The target is the transcriptional antiterminator Rof from Acidithiobacillus.

Target sequence: MHSAYKPISCELHSALELAAMRRRPARLHMTDGSWQDGIILDVWTEQGREWLCLRRLDGDVEIDLTHIQQVQENTAS

Starting nanobody, numbered sequentially along the chain: QVQLQESGGGLVQPGGSLRLSCAASGSISSLLLVGWYRQPPGKQREWVATIWLNGILEYADSVKGRFAISRDNAKNTVYLQMNDLKPEDTAVYYCNAWGGSIDSWGQGTQVTVSS

The predicted pose of the binder on its target:
């Protein structure tokens, strides 16, 4: 198993940025099989790694984007 | 399963007030959040306000100080009190209930602010 940094797909990254811009609630399916529910406040790059800030009921948490398998955001048009 | 129905929209003059209601067919006390969104004519739907399960309130900058979101759990209803209304507030207003596997929208209520 490699420890080298492997960025997420452009498709997933764009979905996360859109969710943050829209301030829609989102469910993040994490690579460990868990879920994280909240509102994505910001997405950024720091020292070659990508991060987001997720506002959860119990506080804000910073998440490494590589720990996210999928984002679920339902926006009716 | 939660079904939502918005009401309270209408025609009002600038500076006026309206109170929107979002009535739920099921309990909203276990949902993570309920939000109000609006779609102005010819524009994309935009976020307005959110009330969290623990009572935290958030507002878009354009409505801070003029709008107030609140919840009555006994009536399974979320309210949006809109004061000092402006023509720019003209839109169809939607509520959204979200939590766990629930992501429910109402059909919307029209708010028109016109002299």
């Amino acid at each position: 198993m490699h420890s080298a940094y492997k960025p997420i797909s452009c498709e997933l990254h764009s979905a996360l940025e859109l969710a943050a811009m829209r301030r829609r609630p989102a469910r993040l399916h994490m690579t460990d099989g868990s879920w994280q529910d909240g509102i994505i406040l910001d997405v950024w790059t720091e020292q070659g790694r990508e991060w987001l800030c997720l506002r959860r009921l119990d506080g804000d948490v910073e998440i490494d984007l590589t720990h996210i398998q999928q984002v679920q955001e339902n926006t009716a048009s | 399963q939660v079904q939502l129905q918005e009401s309270g929209g209408g025609l009002v003059q600038p500076g006026g007030s309206l109170r929107l209601s979002c009535a739920a067919s099921g309990s909203i006390s276990s949902l993570l959040l309920v939000g109000w969104y609006r779609q102005p004519p010819g524009k994309q739907r935009e976020w307005v306000a959110t009330i969290w399960l623990n009572g935290i309130l958030e507002y878009a900058d354009s409505v801070k100080g003029r709008f107030a979101i609140s919840r009555d759990n006994a009536k399974n209803t979320v309210y949006l009190q809109m004061n000092d209304l402006k023509p720019e507030d003209t839109a169809v207003y939607y509520c959204n209930a979200w939590g766990g596997s629930i992501d429910s929208w109402g059909q919307g209520t029209q708010v028109t602010v016109s002299s």

All structures and outcomes here are computed, so each verdict reflects a prediction about the interface and not a laboratory measurement.

What happens with the swaps L32S and W98V, when the binder's L32 in CDR1 rests against target D37 and L57, and its W98 in CDR3 covers target P25, A26 and D37? Predicted affinity falls sharply from that of the parent, the best design so far. The variant cannot be placed reliably on Rof. Both swaps remove nonpolar surface, and either could be responsible.

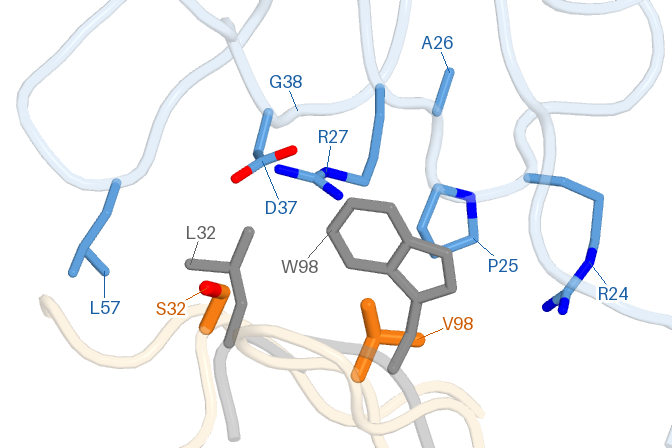
L32S and W98V near target P25, A26, D37 and L57, with old side chains gray, new ones orange and target residues blue. In every panel, a dashed line is a polar contact in that particular model; the discussion ignores those that don't recur across predictions.

How does L33R fare, replacing a CDR1 leucine that touches target P25 and I39? It is a much poorer predicted binder, with no dependable pose. A long, charged side chain probably suits these two nonpolar residues badly.

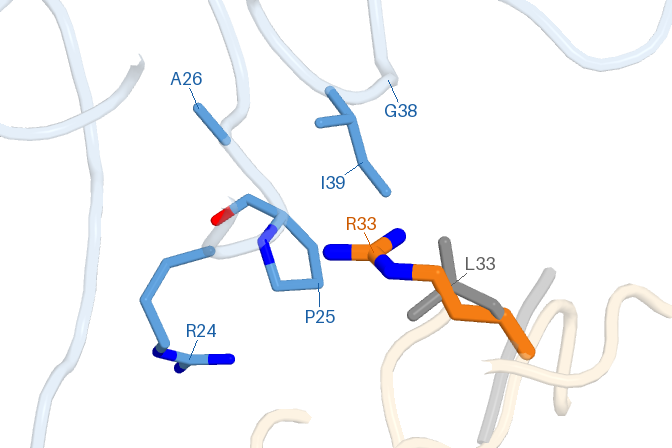
L33R overlaid on the parent's pose, near target P25 and I39.

What about L32K with N54E, where L32 meets target D37 and L57, and N54 in CDR2 touches target L57 and hydrogen-bonds to its backbone? The pair strongly underperforms in silico, and its placement is uncertain. Lysine could in principle pair with D37, but two new charges beside the hydrophobic L57 may cost more than that offers.

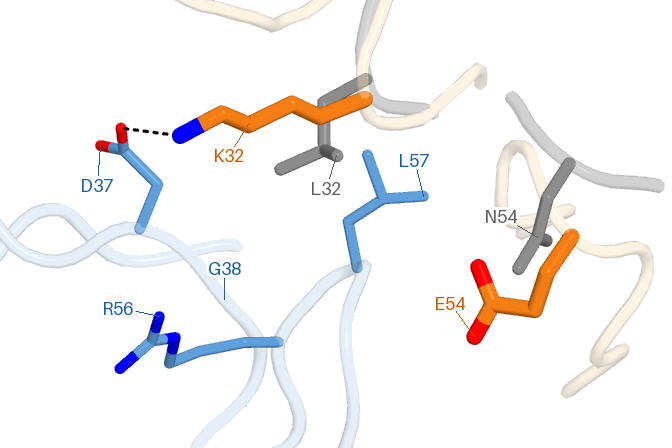
L32K and N54E near target D37 and L57.

Can N96F stand in for the CDR3 asparagine that hydrogen-bonds to target R24? The swap is predicted to be highly deleterious, and no trustworthy complex emerges. Phenylalanine cannot accept that hydrogen bond and may also crowd the site.

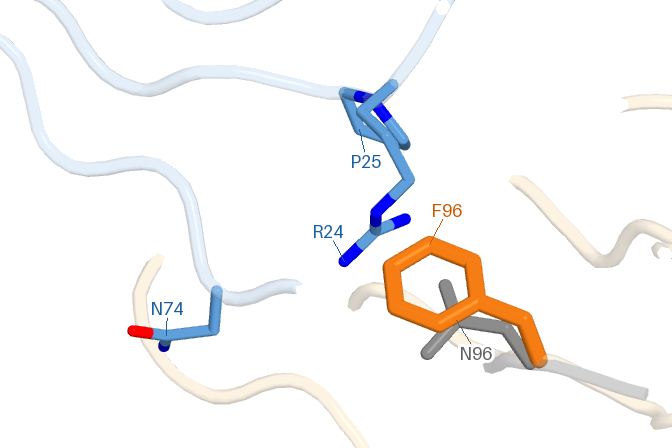
N96F overlaid on the parent's pose, near target R24, P25 and N74.

What if L53A shortens a CDR2 contact with target L57, while N96D changes the partner of target R24? The combination is expected to hurt, and the pose is unreliable. Aspartate might seem a natural match for arginine, but its effect cannot be separated from the loss of leucine's hydrophobic surface.

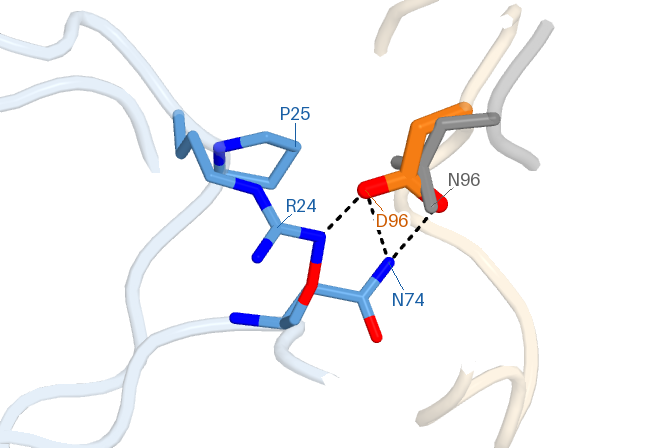
N96D near target R24, P25 and N74.

And N96A alone, which trims away the amide that bonds to target R24? Predicted affinity drops steeply, with no clear binding mode. Since a small and a large nonpolar residue both fare badly here, the asparagine's polar group probably matters.

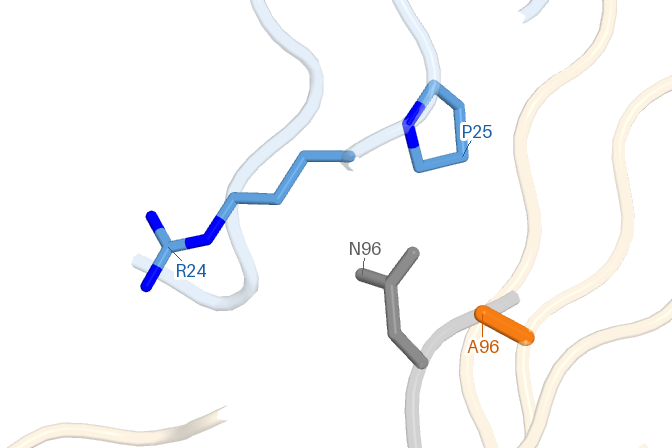
N96A near target R24 and P25.

What comes of L32I with L33G, changing the leucines that face target D37 and L57 and target P25 and I39, respectively? The variant is a far poorer predicted binder and finds no convincing position. Glycine removes a side chain and may loosen CDR1, while isoleucine moves a branch toward the backbone. Either might spoil the fit.

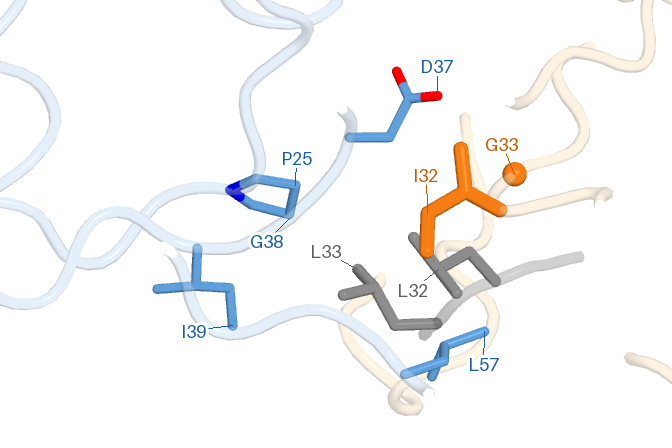
L32I and L33G near target P25, D37, I39 and L57.

Does S101G matter, given that this CDR3 serine has no lasting contact with Rof? The variant outperforms in silico and becomes the parent. G101 makes no consistent contact either, so contacts do not explain the gain. Glycine may let the loop bend more comfortably.

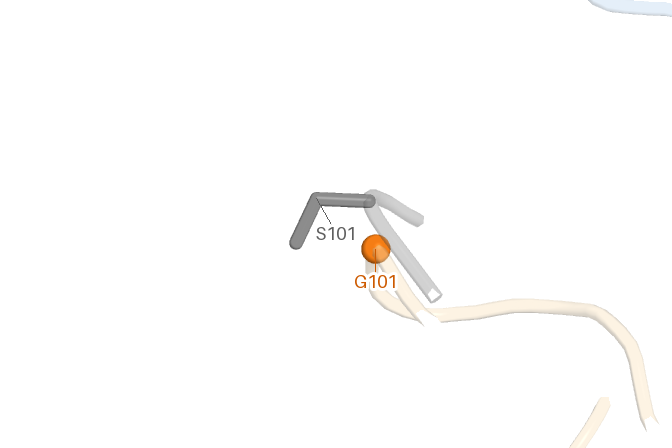
S101G, with no target residue close enough to be drawn.

How do L32I and L33V perform, placing similar hydrophobic residues where the leucines meet target D37, L57, P25 and I39? They are expected to hurt considerably, and the complex is poorly defined. Hydrophobicity alone seems insufficient: at least one of these positions probably needs leucine's reach or branching.

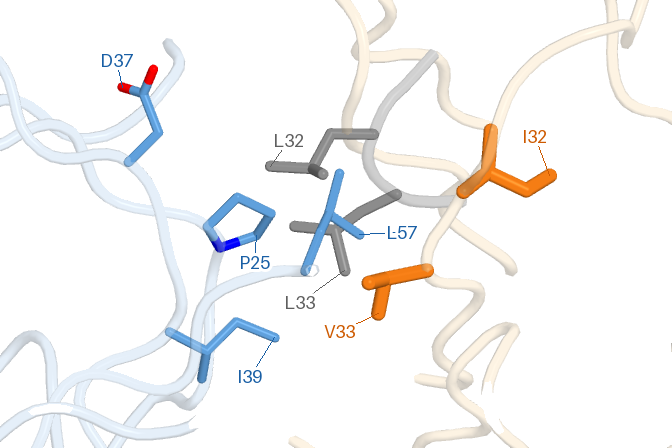
L32I and L33V near target P25, D37, I39 and L57.

What does L32W do, putting a large ring system where leucine touches target D37 and L57? It underperforms by a wide margin in silico, without a reliable pose. Tryptophan may be too bulky for the space.

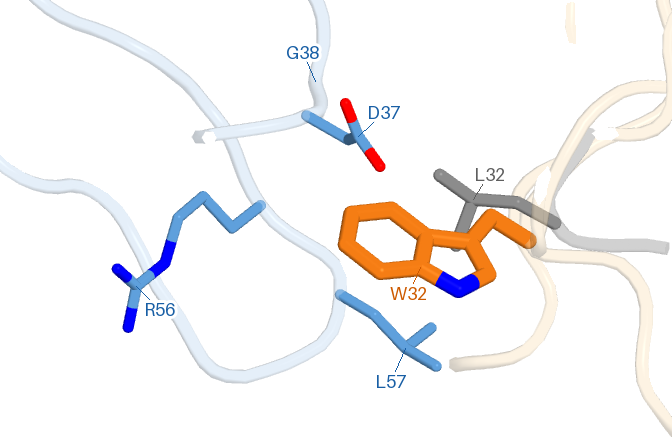
L32W near target D37, G38, R56 and L57.

What about L32A, a small side chain at that same contact with target D37 and L57? Predicted affinity again falls sharply, and the binding mode is unresolved. Alanine probably leaves a gap, which together with the tryptophan result suggests a narrow size preference.

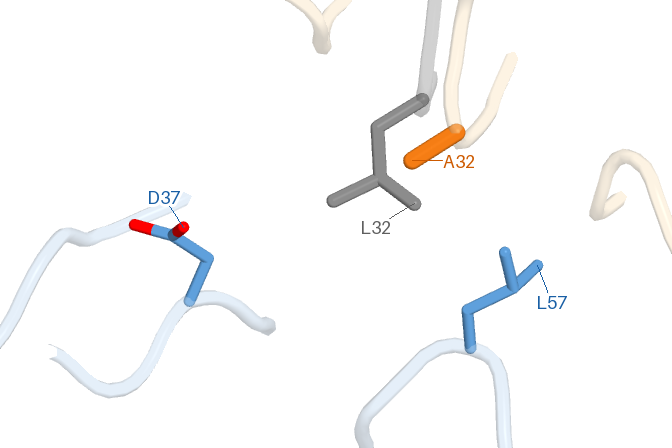
L32A near target D37 and L57.

What follows from I56N with D103E, when I56 in CDR2 has no regular target contact, and D103 in CDR3 forms a salt bridge with target R24 and touches target N74? Predicted affinity rises, and both swaps pass into the parent. N56 still has no regular contact. E103 keeps the salt bridge, hydrogen-bonds to target T75 and makes backbone-to-backbone bonds with target N74 and A76. The binder also gains hydrogen bonds from W98 to target D37 and from G101 to target Q72, the latter involving backbone. Glutamate's extra carbon may let CDR3 settle against this loop while still reaching R24, though this variant cannot divide the credit between the swaps.

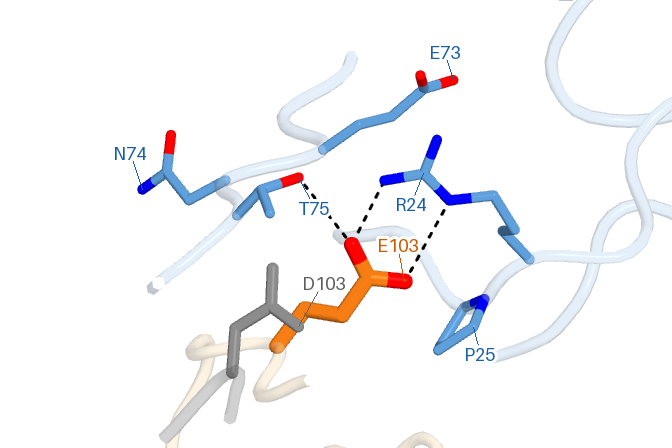
D103E near target R24, N74 and T75.

Is there room for L33F, where leucine lies against target P25 and I39? The swap is predicted to be strongly deleterious, and no credible pose results. Phenylalanine is also nonpolar, so its broad, rigid shape is the likelier problem.

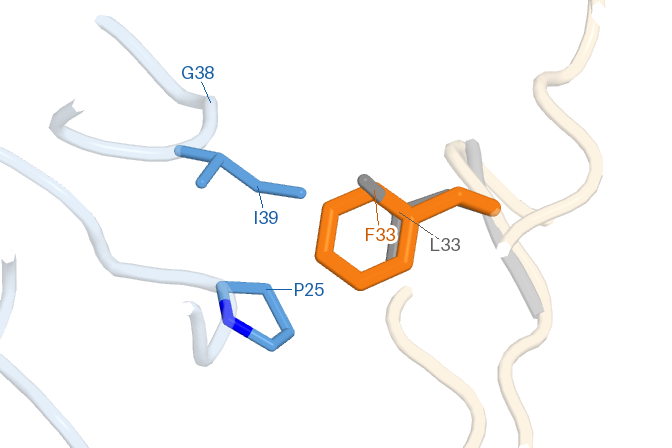
L33F overlaid on the parent's pose, near target P25, G38 and I39.

How does L32R combine with E103D, when L32 touches target D37 and L57, and E103 bonds with target R24 and the N74 to A76 stretch? This is a much poorer predicted binder, with no secure placement. A charge replacing leucine and a shorter acid could each contribute. The parent keeps L32 and E103.

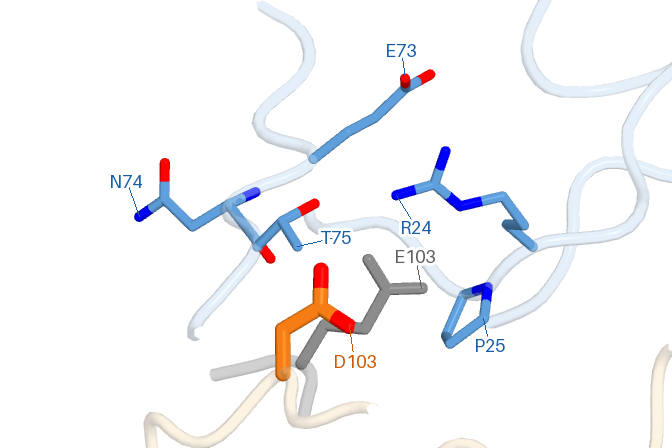
E103D overlaid on the parent's pose, near target R24, N74 and T75.

What is the effect of W98F, where tryptophan spans target P25, A26, R27 and D37 and hydrogen-bonds to D37? The swap is predicted to be beneficial and is carried forward. F98 still covers P25, A26 and D37, but loses the R27 contact and the hydrogen bond. That bond is apparently dispensable, and the smaller ring may fit more easily, although the contacts alone do not account for the gain.

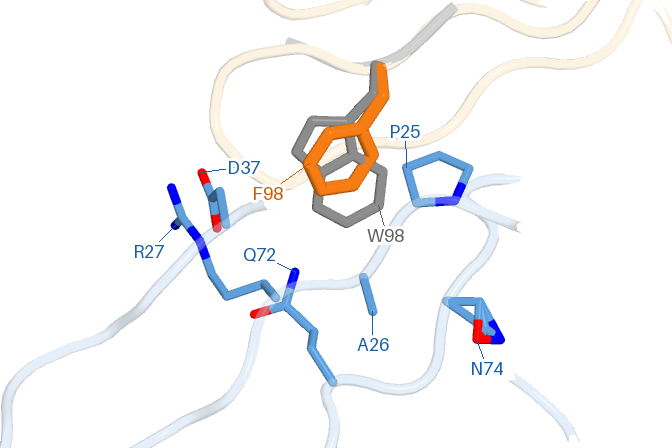
W98F near target P25, A26, R27 and D37.

What does E103D do by itself, now that E103 pairs with target R24 and touches target P25 and T75? Predicted affinity falls. D103 retains the salt bridge but touches N74 in place of P25 and T75. The binder also loses G101's bond to target Q72 and Y37's packing against target R23. With the charge unchanged, glutamate's length appears to matter, which supports a role for D103E in the earlier gain.

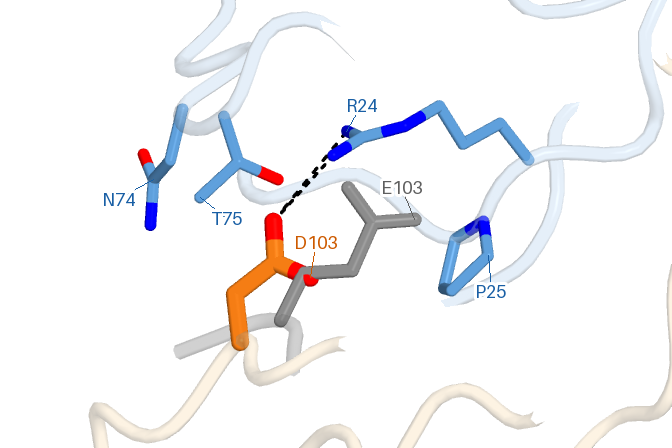
E103D near target R24, P25, N74 and T75.

How do F98Y and E103Q fare, when F98 covers target P25, A26 and D37, and E103 pairs with target R24 and touches P25 and T75? The variant underperforms in silico, so the parent stays. Y98 hydrogen-bonds to D37 but loses A26. Q103 touches P25, bonds to its backbone and makes backbone bonds with N74 and A76, but forms no salt bridge. Elsewhere, binder Q1 meets target A76, and binder R45 sits close to the like-charged target R24. Losing the acid beside R24 plausibly outweighs the new hydrogen bonds, though tyrosine may share the blame.

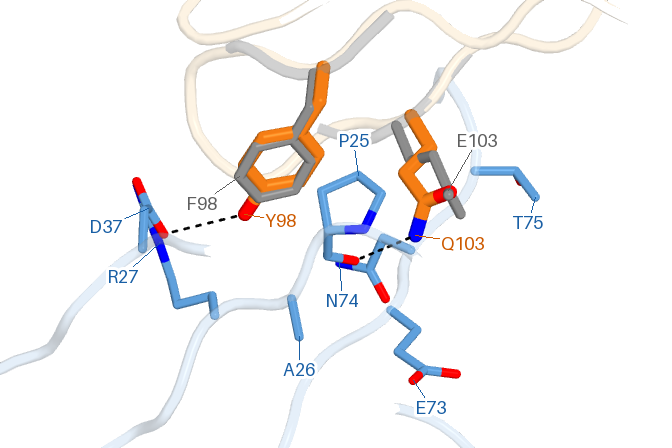
F98Y and E103Q near target P25, A26, D37, N74 and T75.

The best design carries I56N, W98F, S101G and D103E. It is a far better predicted binder than the start, with a confidently modelled interface.

Final sequence: QVQLQESGGGLVQPGGSLRLSCAASGSISSLLLVGWYRQPPGKQREWVATIWLNGNLEYADSVKGRFAISRDNAKNTVYLQMNDLKPEDTAVYYCNAFGGGIESWGQGTQVTVSS

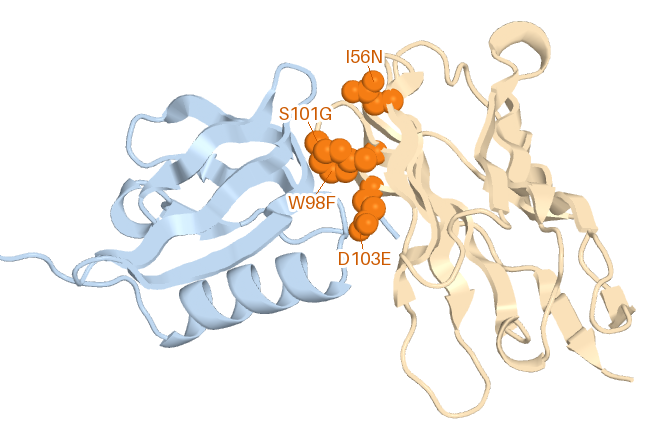
The whole final complex, with the target pale blue, the binder pale orange and side chains that differ from the start as orange spheres.

What does Rof want from a binder? The predictions favor nonpolar side chains of well-matched shape over target P25, I39 and L57. That means leucine at binder positions 32 and 33, where every variant tried fares much worse, and phenylalanine at 98, covering target P25, A26 and D37. In CDR2, L53 and N54 rest on target L57, while W52, never varied, spans target I39 and R55 to L57.

The target's arginines are met by acids and aromatic rings. Binder E103 pairs with R24, E58 pairs with R23 and R55, and the framework's Y37, W47 and W105 lie against R23 or R24. Of these positions only 103 is varied, and it favors glutamate's combination of charge and reach. Glycine is preferred at 101, and N96 is worth keeping, although its bond to R24 is not among the final contacts.

The predictions argue against resizing or charging the CDR1 leucines, making position 96 nonpolar, shortening the acid at 103, or assuming that an extra hydrogen bond will improve the design.